Side-chain replacements in a nanobody against an HMA domain-containing protein

The target was an HMA domain-containing protein from Cytophagales: MHIGTHALDILVFKTSVHSPSDVVRLEDLLETDDRILRWNVDLEDVDKVLRIVSNTLTAPDVIRLLGAKGFTCEELPD

The starting nanobody, numbered sequentially along its chain, was: EVQLVESGGGLVQAGGSLRLSCVASGIDIRIEVIAWYRQPPGNERDWVATIAKSVIKYADSVKGRFTVSRDNAKNTLYLQMNSLEPEDTATYYCWDIFDQIWGQGTLVTVSS

A model of the two together, with the target as the first chain:
Amino acid sequence: MHIGTHALDILVFKTSVHSPSDVVRLEDLLETDDRILRWNVDLEDVDKVLRIVSNTLTAPDVIRLLGAKGFTCEELPD
Amino acid sequence: EVQLVESGGGLVQAGGSLRLSCVASGIDIRIEVIAWYRQPPGNERDWVATIAKSVIKYADSVKGRFTVSRDNAKNTLYLQMNSLEPEDTATYYCWDIFDQIWGQGTLVTVSS
């Protein structure tokens, strides 16, 4: 679906998140950060896609945040 | 099952006001990222506004005239449209970005 310009970008990443325990760790990380307005992870996707909505975080910020907790995280182009 | 149902559309004269509703079920509008879009006759859907938690963003064309609000008890999102212009004529949709669910739309016609 092609939609015009959005005011809030969805940041999209390929991640190493795999197990339910990884999701719990990810939840603890993301739910305590006020800069994250909404997120989900799609475990059905082979890339374990993480989507994040923020008005202040950049993709490198997210990569650094996840990397600090031992997750690999690579931005996916839209 | 996630559903979004828009209502409140109709015919209004230029300069008038109208409030649209987007009633949600199967999701919690307090935490979801919901956008209003509109599709003018014969054109593509255009972004109008997005709400995510306490952050609300508006397209430049509607800033100062349109306001988004929530009624959490009714799980309902509103679009208050003031100072309507003929260019605002469109079918208005709400869209749940993460679940990728569109409502069926409500038609707004602004006459001169």
């Amino acid at each position: 679906m092609h939609i015009g310009t959005h005011a809030l970008d969805i940041l999209v990443f390929k991640t190493s998140v795999h197990s339910p325990s990884d999701v719990v760790r990810l939840e603890d990380l993301l739910e305590t950060d006020d800069r994250i307005l909404r997120w989900n992870v799609d475990l059905e996707d082979v890339d374990k896609v993480l989507r994040i909505v923020s008005n202040t975080l950049t993709a490198p910020d997210v990569i650094r945040l996840l990397g600090a907790k031992g997750f690999t995280c690579e931005e996916l182009p839209d | 099952e996630v559903q979004l149902v828009e209502s409140g559309g109709g015919l209004v004269q230029a300069g008038g006001s109208l409030r649209l509703s987007c009633v949600a079920s199967g999701i919690d509008i307090r935490i979801e990222v919901i956008a209003w879009y509109r599709q003018p006759p014969g054109n593509e859907r255009d972004w109008v506004a997005t709400i995510a938690k306490s952050v609300i963003k508006y397209a430049d064309s509607v800033k100062g005239r349109f306001t988004v609000s929530r009624d959490n008890a009714k799980n309902t999102l509103y679009l208050q449209m003031n100072s309507l212009e003929p260019e605002d004529t469109a079918t208005y949709y709400c869209w749940d970005i993460f679940d990728q669910i569109w409502g069926q739309g409500t038609l707004v016609t602004v006459s001169s």

Everything said here about binding comes from computed structures and rankings, not from measurements.

Round 1 made the replacements Glu32→Gln/Lys53→Ile/Val55→Trp in the nanobody, and the variant ranked far lower than the start. Glu32 in CDR1 had formed a salt bridge with target Arg38, while Lys53 and Val55 in CDR2 lay against target Leu37. The variant could not be placed reliably on the target. Losing the charge pair or forcing an indole into a valine's space could each have been responsible.

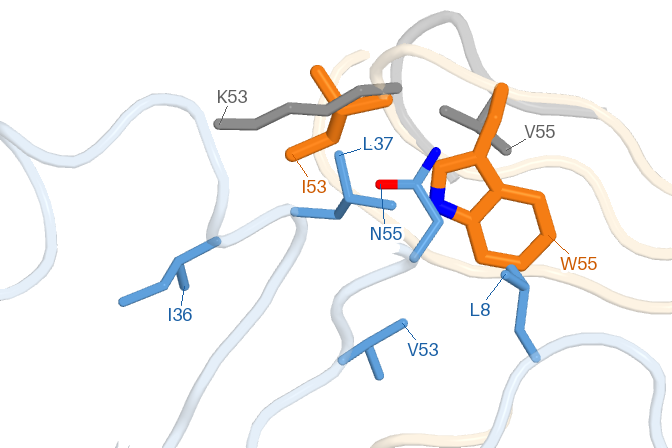
Val55→Trp and Lys53→Ile are laid onto the earlier pose near target Leu37, Val53 and Asn55, with old side chains gray, new ones orange and target residues blue. Each close-up shows one of several predicted models, with close polar atoms joined by dashes; a bond that most other predictions lack is treated as absent in the text.

In round 2, Ile31→Glu/Ala52→Met/Lys57→Trp/Ile97→His was predicted to impair binding severely. Ile31 had made a backbone hydrogen bond to target Arg38. Ala52 had rested on target Leu37, Lys57 on target Ala7 and Leu8, and Ile97 of CDR3 on target Ile10. No convincing pose emerged, so crowding of this aliphatic surface by the larger CDR2 residues remained only a possibility.

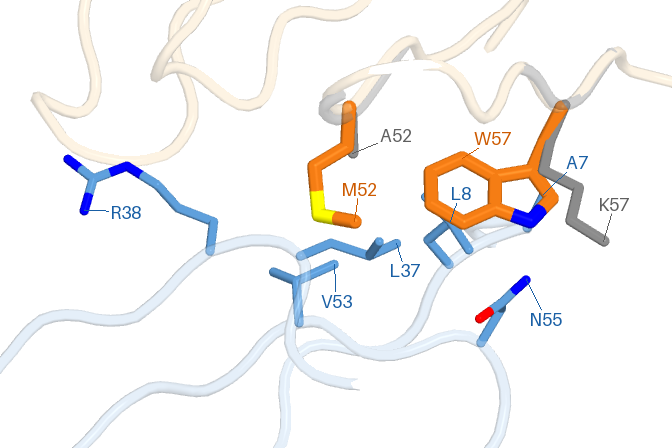
Lys57→Trp and Ala52→Met are overlaid on the earlier pose beside target Ala7, Leu8 and Leu37.

Round 3 tried Thr50→Leu/Lys53→Tyr/Val55→Phe/Phe98→Gln, which also ranked far lower. The three CDR2 residues had covered target Leu8 and Leu37, and Phe98 in CDR3 had lain across the target's strands at Arg38, Trp39, Asn40, Arg51 and Val53. Glutamine lacks the broad, flat face that suits such a surface, but with four changes and an uncertain pose its share of the loss was unknown.

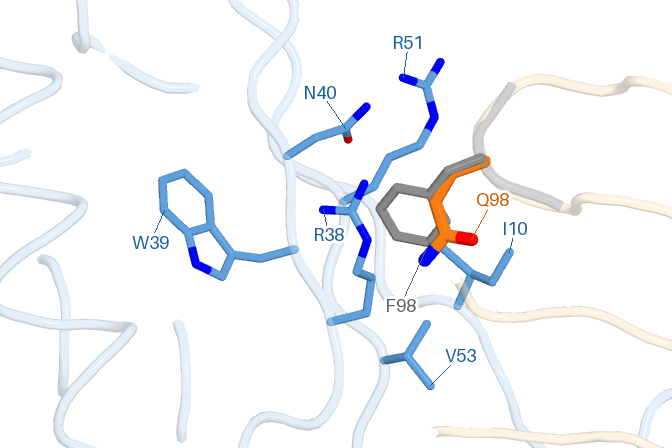
Phe98→Gln is superimposed on the earlier pose among target Arg38, Trp39, Asn40, Arg51 and Val53.

With Lys53→Val/Lys57→Trp/Ile97→Met/Phe98→Thr, the round 4 variant was predicted to bind much more weakly. The original side chains had met the target from Ala7, Leu8 and Ile10 across to Leu37 and the patch around Trp39, and no dependable arrangement replaced theirs. Threonine was probably too small to cover what the ring had covered, though it was not tested alone.

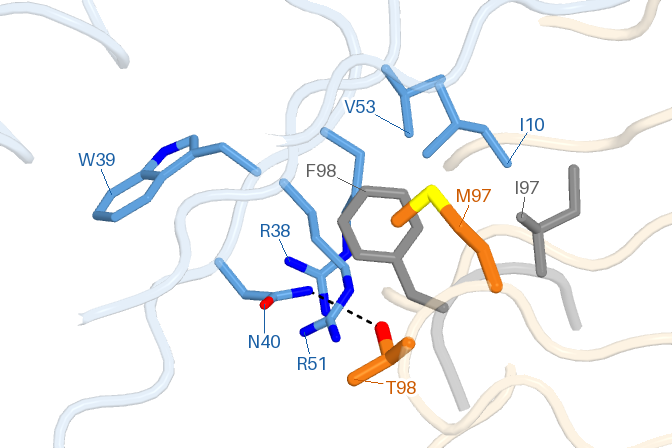
Phe98→Thr and Ile97→Met appear with target Ile10, Arg38, Trp39 and Arg51.

Val33→Ala/Lys53→Gly/Ile56→Lys, in round 5, ranked lower. Val33 in CDR1 had sat against target Arg38 and Val53, and Lys53 against target Leu37, whereas Ile56 had no persistent partner. Trimming two contacting side chains presumably sacrificed buried surface, but the new pose was too uncertain to confirm this.

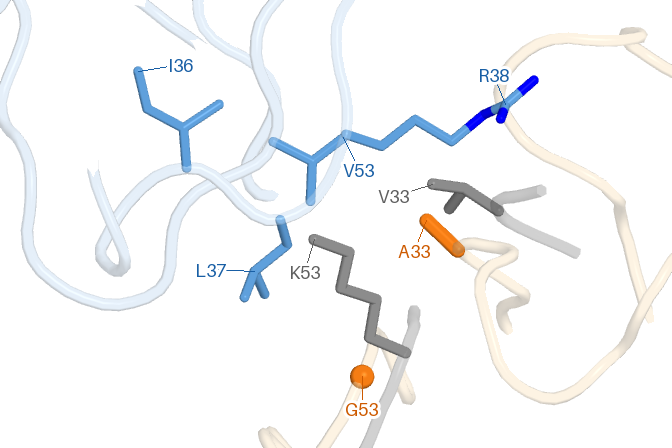
Val33→Ala and Lys53→Gly are shown near target Ile36, Leu37, Arg38 and Val53.

Round 6 introduced Val33→Ile/Lys53→Ile/Ile97→Leu/Phe98→Asn and was predicted to impair binding greatly. The replacements at 33 and 97 kept aliphatic groups where the nanobody had met target Val53 and Ile10, while 53 lost its charge and 98 traded its ring for a small amide. Again the complex was poorly defined. Loss of the ring was a recurring suspect, although Lys53 had changed each time too.

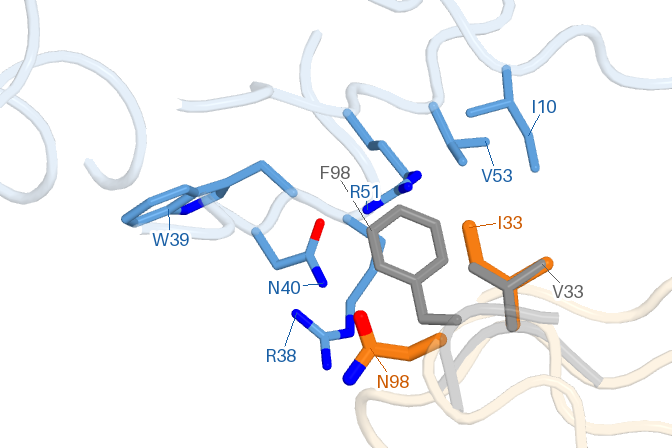
Phe98→Asn and Val33→Ile are laid onto the earlier pose with target Arg38, Trp39, Arg51 and Val53.

Round 7 tried Ser54→Lys/Lys57→Leu/Phe98→Trp, which ranked higher and became the working design. Trp98 kept all the phenylalanine's partners and also reached target Ile10. Leu57 lay against target Asn55 instead of Ala7 and Leu8, and Lys54 had no lasting contact. As the pose shifted, Thr50 gained a hydrogen bond to target Asn55 and Val33 picked up target Leu8 and Leu37. Meanwhile Ile31 lost its hydrogen bond to target Arg38, Val33 left that arginine, and Lys53 left target Leu37. The larger indole plausibly covered the strands better, but the gain belonged to the three replacements together.

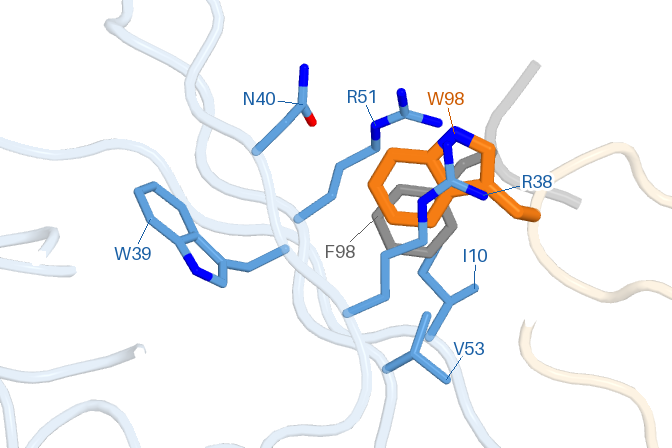
Phe98→Trp is shown among target Ile10, Arg38, Trp39, Asn40, Arg51 and Val53.

Adding Val33→Pro/Val55→Leu/Ile97→Gln/Gln100→Asp in round 8 gave a nanobody predicted to bind more tightly, and all four were carried forward. Pro33 rested on target Arg38, giving up the valine's contacts with target Leu8, Leu37 and Val53. Val55 had only grazed target Asp34 and Leu37, whereas the longer Leu55 settled against target Leu37 and Asn55. Ile97 had by now been touching target Leu8, Asp9, Ile10 and Val53; Gln97 lay along target Ala7 and Leu8 and hydrogen-bonded to the Leu8 backbone. An amide may suit this loop because it can satisfy exposed main-chain groups. Position 100 stayed out of contact.

The pose moved again, bringing framework Tyr37 onto target Ile3 and returning Lys53 to target Leu37, with a hydrogen bond to the backbone of target Ile36. Thr50 and Leu57 let go of target Asn55, and Trp98 of target Ile10. With so much rearranged, no single replacement could be credited.

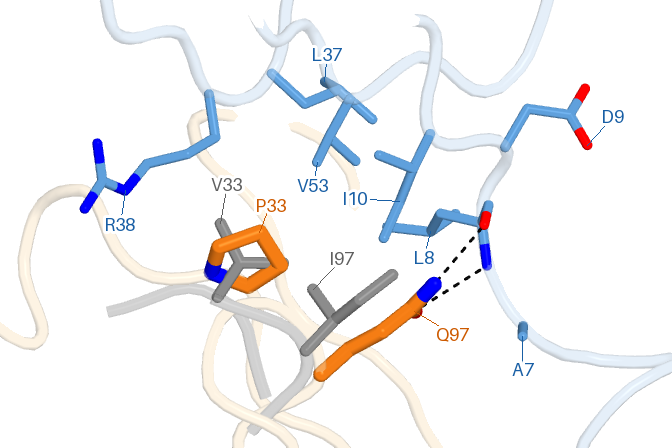
Ile97→Gln and Val33→Pro appear with target Ala7, Leu8, Ile10, Leu37 and Arg38.

In round 9, Glu32→Trp/Lys54→Phe/Gln97→Ser/Trp98→Ser ranked far below the working design. It removed the acid paired with target Arg38, the glutamine bonded to target Leu8, and the indole of Trp98, a residue that also made a backbone hydrogen bond to target Arg51. Only Lys54 had lacked a regular partner. No credible pose was found, as might be expected when several anchors go at once.

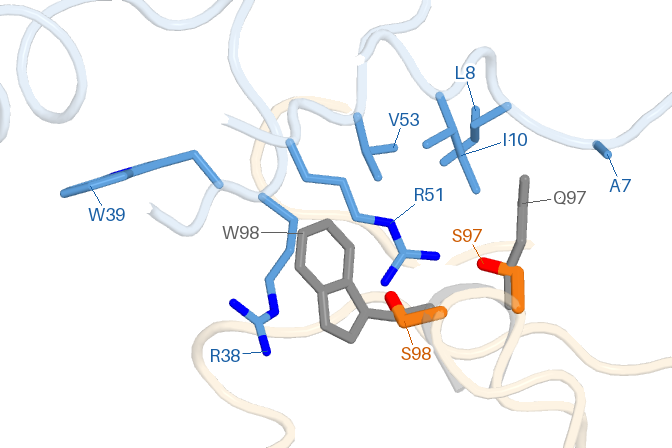
Trp98→Ser and Gln97→Ser are overlaid on the earlier pose near target Leu8, Arg38, Trp39 and Arg51.

Round 10 made the single CDR3 replacement Asp99→Tyr, which was predicted to improve binding and was kept. The aspartate had made no consistent contact, and the tyrosine merely brushed target Arg38. The gain could be assigned to this replacement, but so light a contact did not explain it.

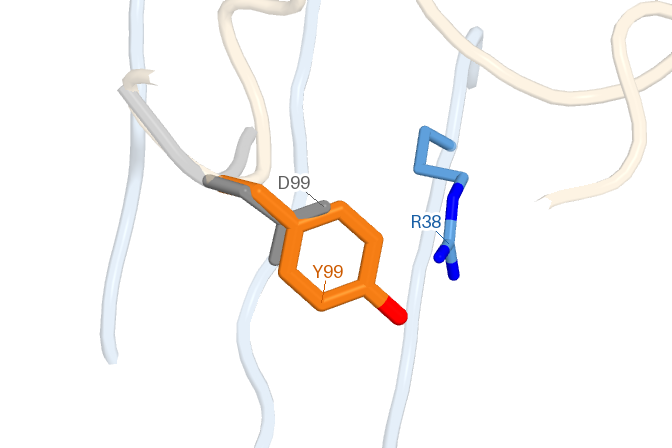
Asp99→Tyr is shown beside target Arg38.

The round 11 variant, Ile31→Thr/Glu32→Gln/Pro33→Ala/Leu55→Phe, was predicted to bind far more weakly. Position 31 lost its glancing contact with target Leu37 and Arg38, and position 32 its salt bridge. The nanobody adopted a different pose, with Ala33 on target Val24 and Phe55 on target Val23, Trp39 and Leu43. This suggested that the old residues had collectively helped hold it over target Leu37 and Arg38.

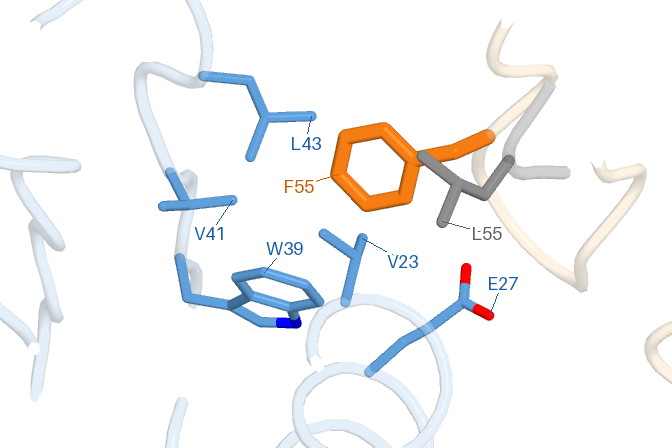
Leu55→Phe is shown with the old binder laid onto the new pose, near target Val23, Trp39 and Leu43.

Round 12 tested Leu55→Phe alone, and it ranked far lower. The phenylalanine kept the leucine's contacts with target Leu37 and Asn55 and even added target Leu8, so lost contacts were not the explanation. A rigid ring may fit this spot less well than a branched aliphatic chain, which would agree with the other variants carrying Phe or Trp here.

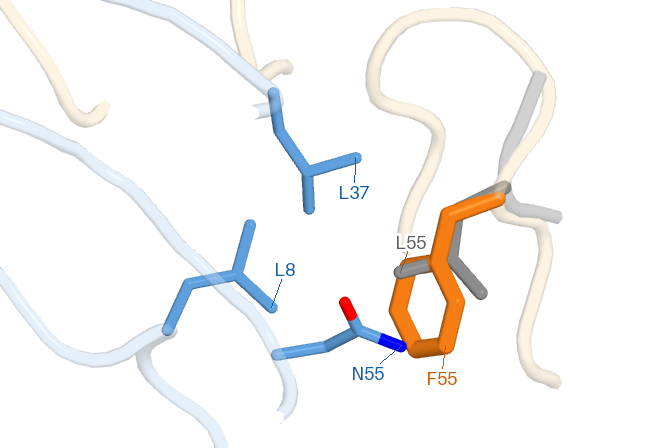
Leu55→Phe appears among target Leu8, Leu37 and Asn55.

Ile34→Leu, in round 13, left predicted binding essentially unchanged and was not adopted. Neither isomer at this CDR1 position engaged the target in a sustained way.

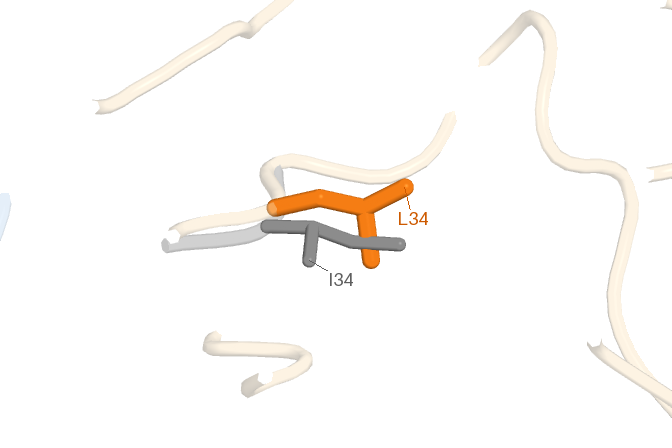
Ile34→Leu is shown with no target residue close enough to draw.

In round 14, Arg30→Ser ranked about level with the working design, which kept its arginine. Neither side chain had a stable target partner, so this CDR1 charge appeared to matter little.

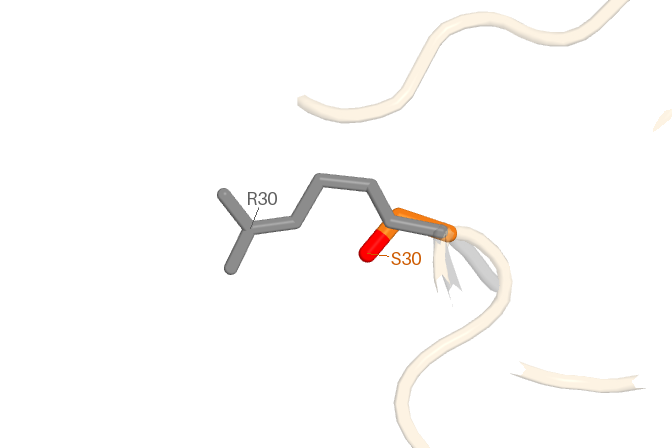
Arg30→Ser is shown without any target residue in drawing range.

Round 15 combined Ile31→Val/Ala52→Ile/Leu55→Val/Gln97→Asn and was predicted to impair binding sharply. Val31 still skimmed target Arg38, Ile52 reached target Val53 as well as Leu37, and Val55 retained the leucine's partners. Asn97 kept the hydrogen bond to the target Leu8 backbone but leaned on target Ile10 instead of Ala7 and Leu8. In the shifted pose, Pro33 left target Arg38, and Tyr37 and Lys53 lost their hydrogen bonds to the backbone of target Ile3 and Ile36, respectively. Trp47 gained contact with target Ala7, and Lys53 bonded to the target Leu37 backbone. Extra bulk at 52 with shorter chains at 55 and 97 may have tilted the nanobody unfavorably.

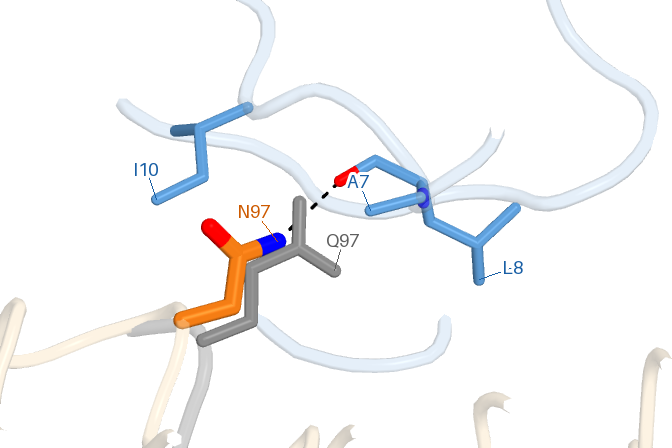
Gln97→Asn appears beside target Ala7, Leu8 and Ile10.

Round 16, Asp28→Ser/Ile29→Val/Arg30→Ser, made no appreciable difference to the ranking and was not carried forward. This stretch of CDR1 had no regular contact with the target before or after.

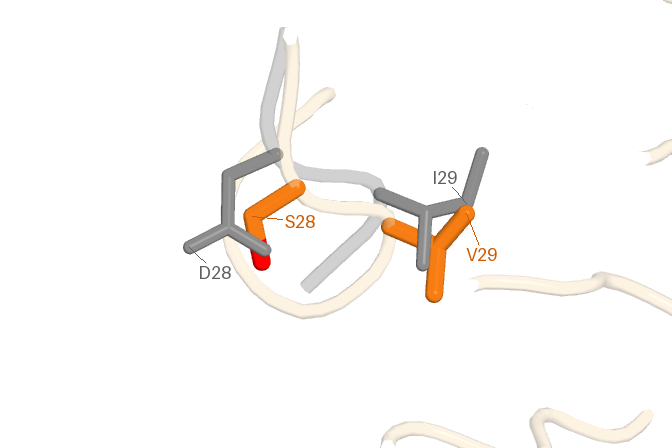
Asp28→Ser and Ile29→Val are shown with no target residue near enough to include.

The best design overall was the one from round 10, carrying Val33→Pro/Ser54→Lys/Val55→Leu/Lys57→Leu/Ile97→Gln/Phe98→Trp/Asp99→Tyr/Gln100→Asp. It ranked far higher than the start, and its interface was predicted with moderate confidence.

Its sequence was: EVQLVESGGGLVQAGGSLRLSCVASGIDIRIEPIAWYRQPPGNERDWVATIAKKLILYADSVKGRFTVSRDNAKNTLYLQMNSLEPEDTATYYCWDQWYDIWGQGTLVTVSS

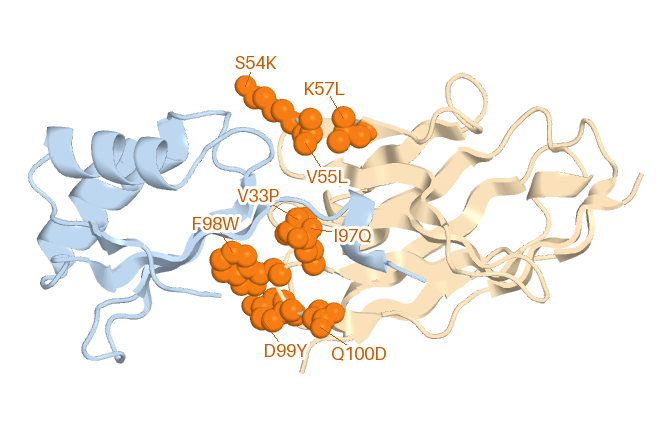
The whole final complex is shown with the target pale blue, the binder pale orange and the side chains that differ from the start as orange spheres.

Against this target, the predictions favored a large aromatic residue at nanobody position 98, with tryptophan spanning target Arg38, Trp39, Asn40, Arg51 and Val53. Beside it they favored Gln97, bonded to the target Leu8 backbone, and Tyr99, the only replacement shown to help by itself. In CDR1, the acidic Glu32 and compact Pro33 engaged target Arg38. In CDR2, a small Ala52, Lys53 and an aliphatic Leu55 surrounded target Leu37, and in the final model Lys53 also bonded to the backbone of target Asp33 and Ile36 while Lys54 formed a salt bridge with target Asp34. The unchanged Tyr37, Trp47, Thr50, Trp95 and Trp102 covered the target's N-terminal segment.

The clearest thing to avoid was phenylalanine at 55. The predictions also disfavored small or polar residues at 98, loss of the acid at 32 and added bulk at 52, although those were seen only in combination with other replacements. The changes tried at 28 to 30 and at 34 were tolerated but brought no predicted gain.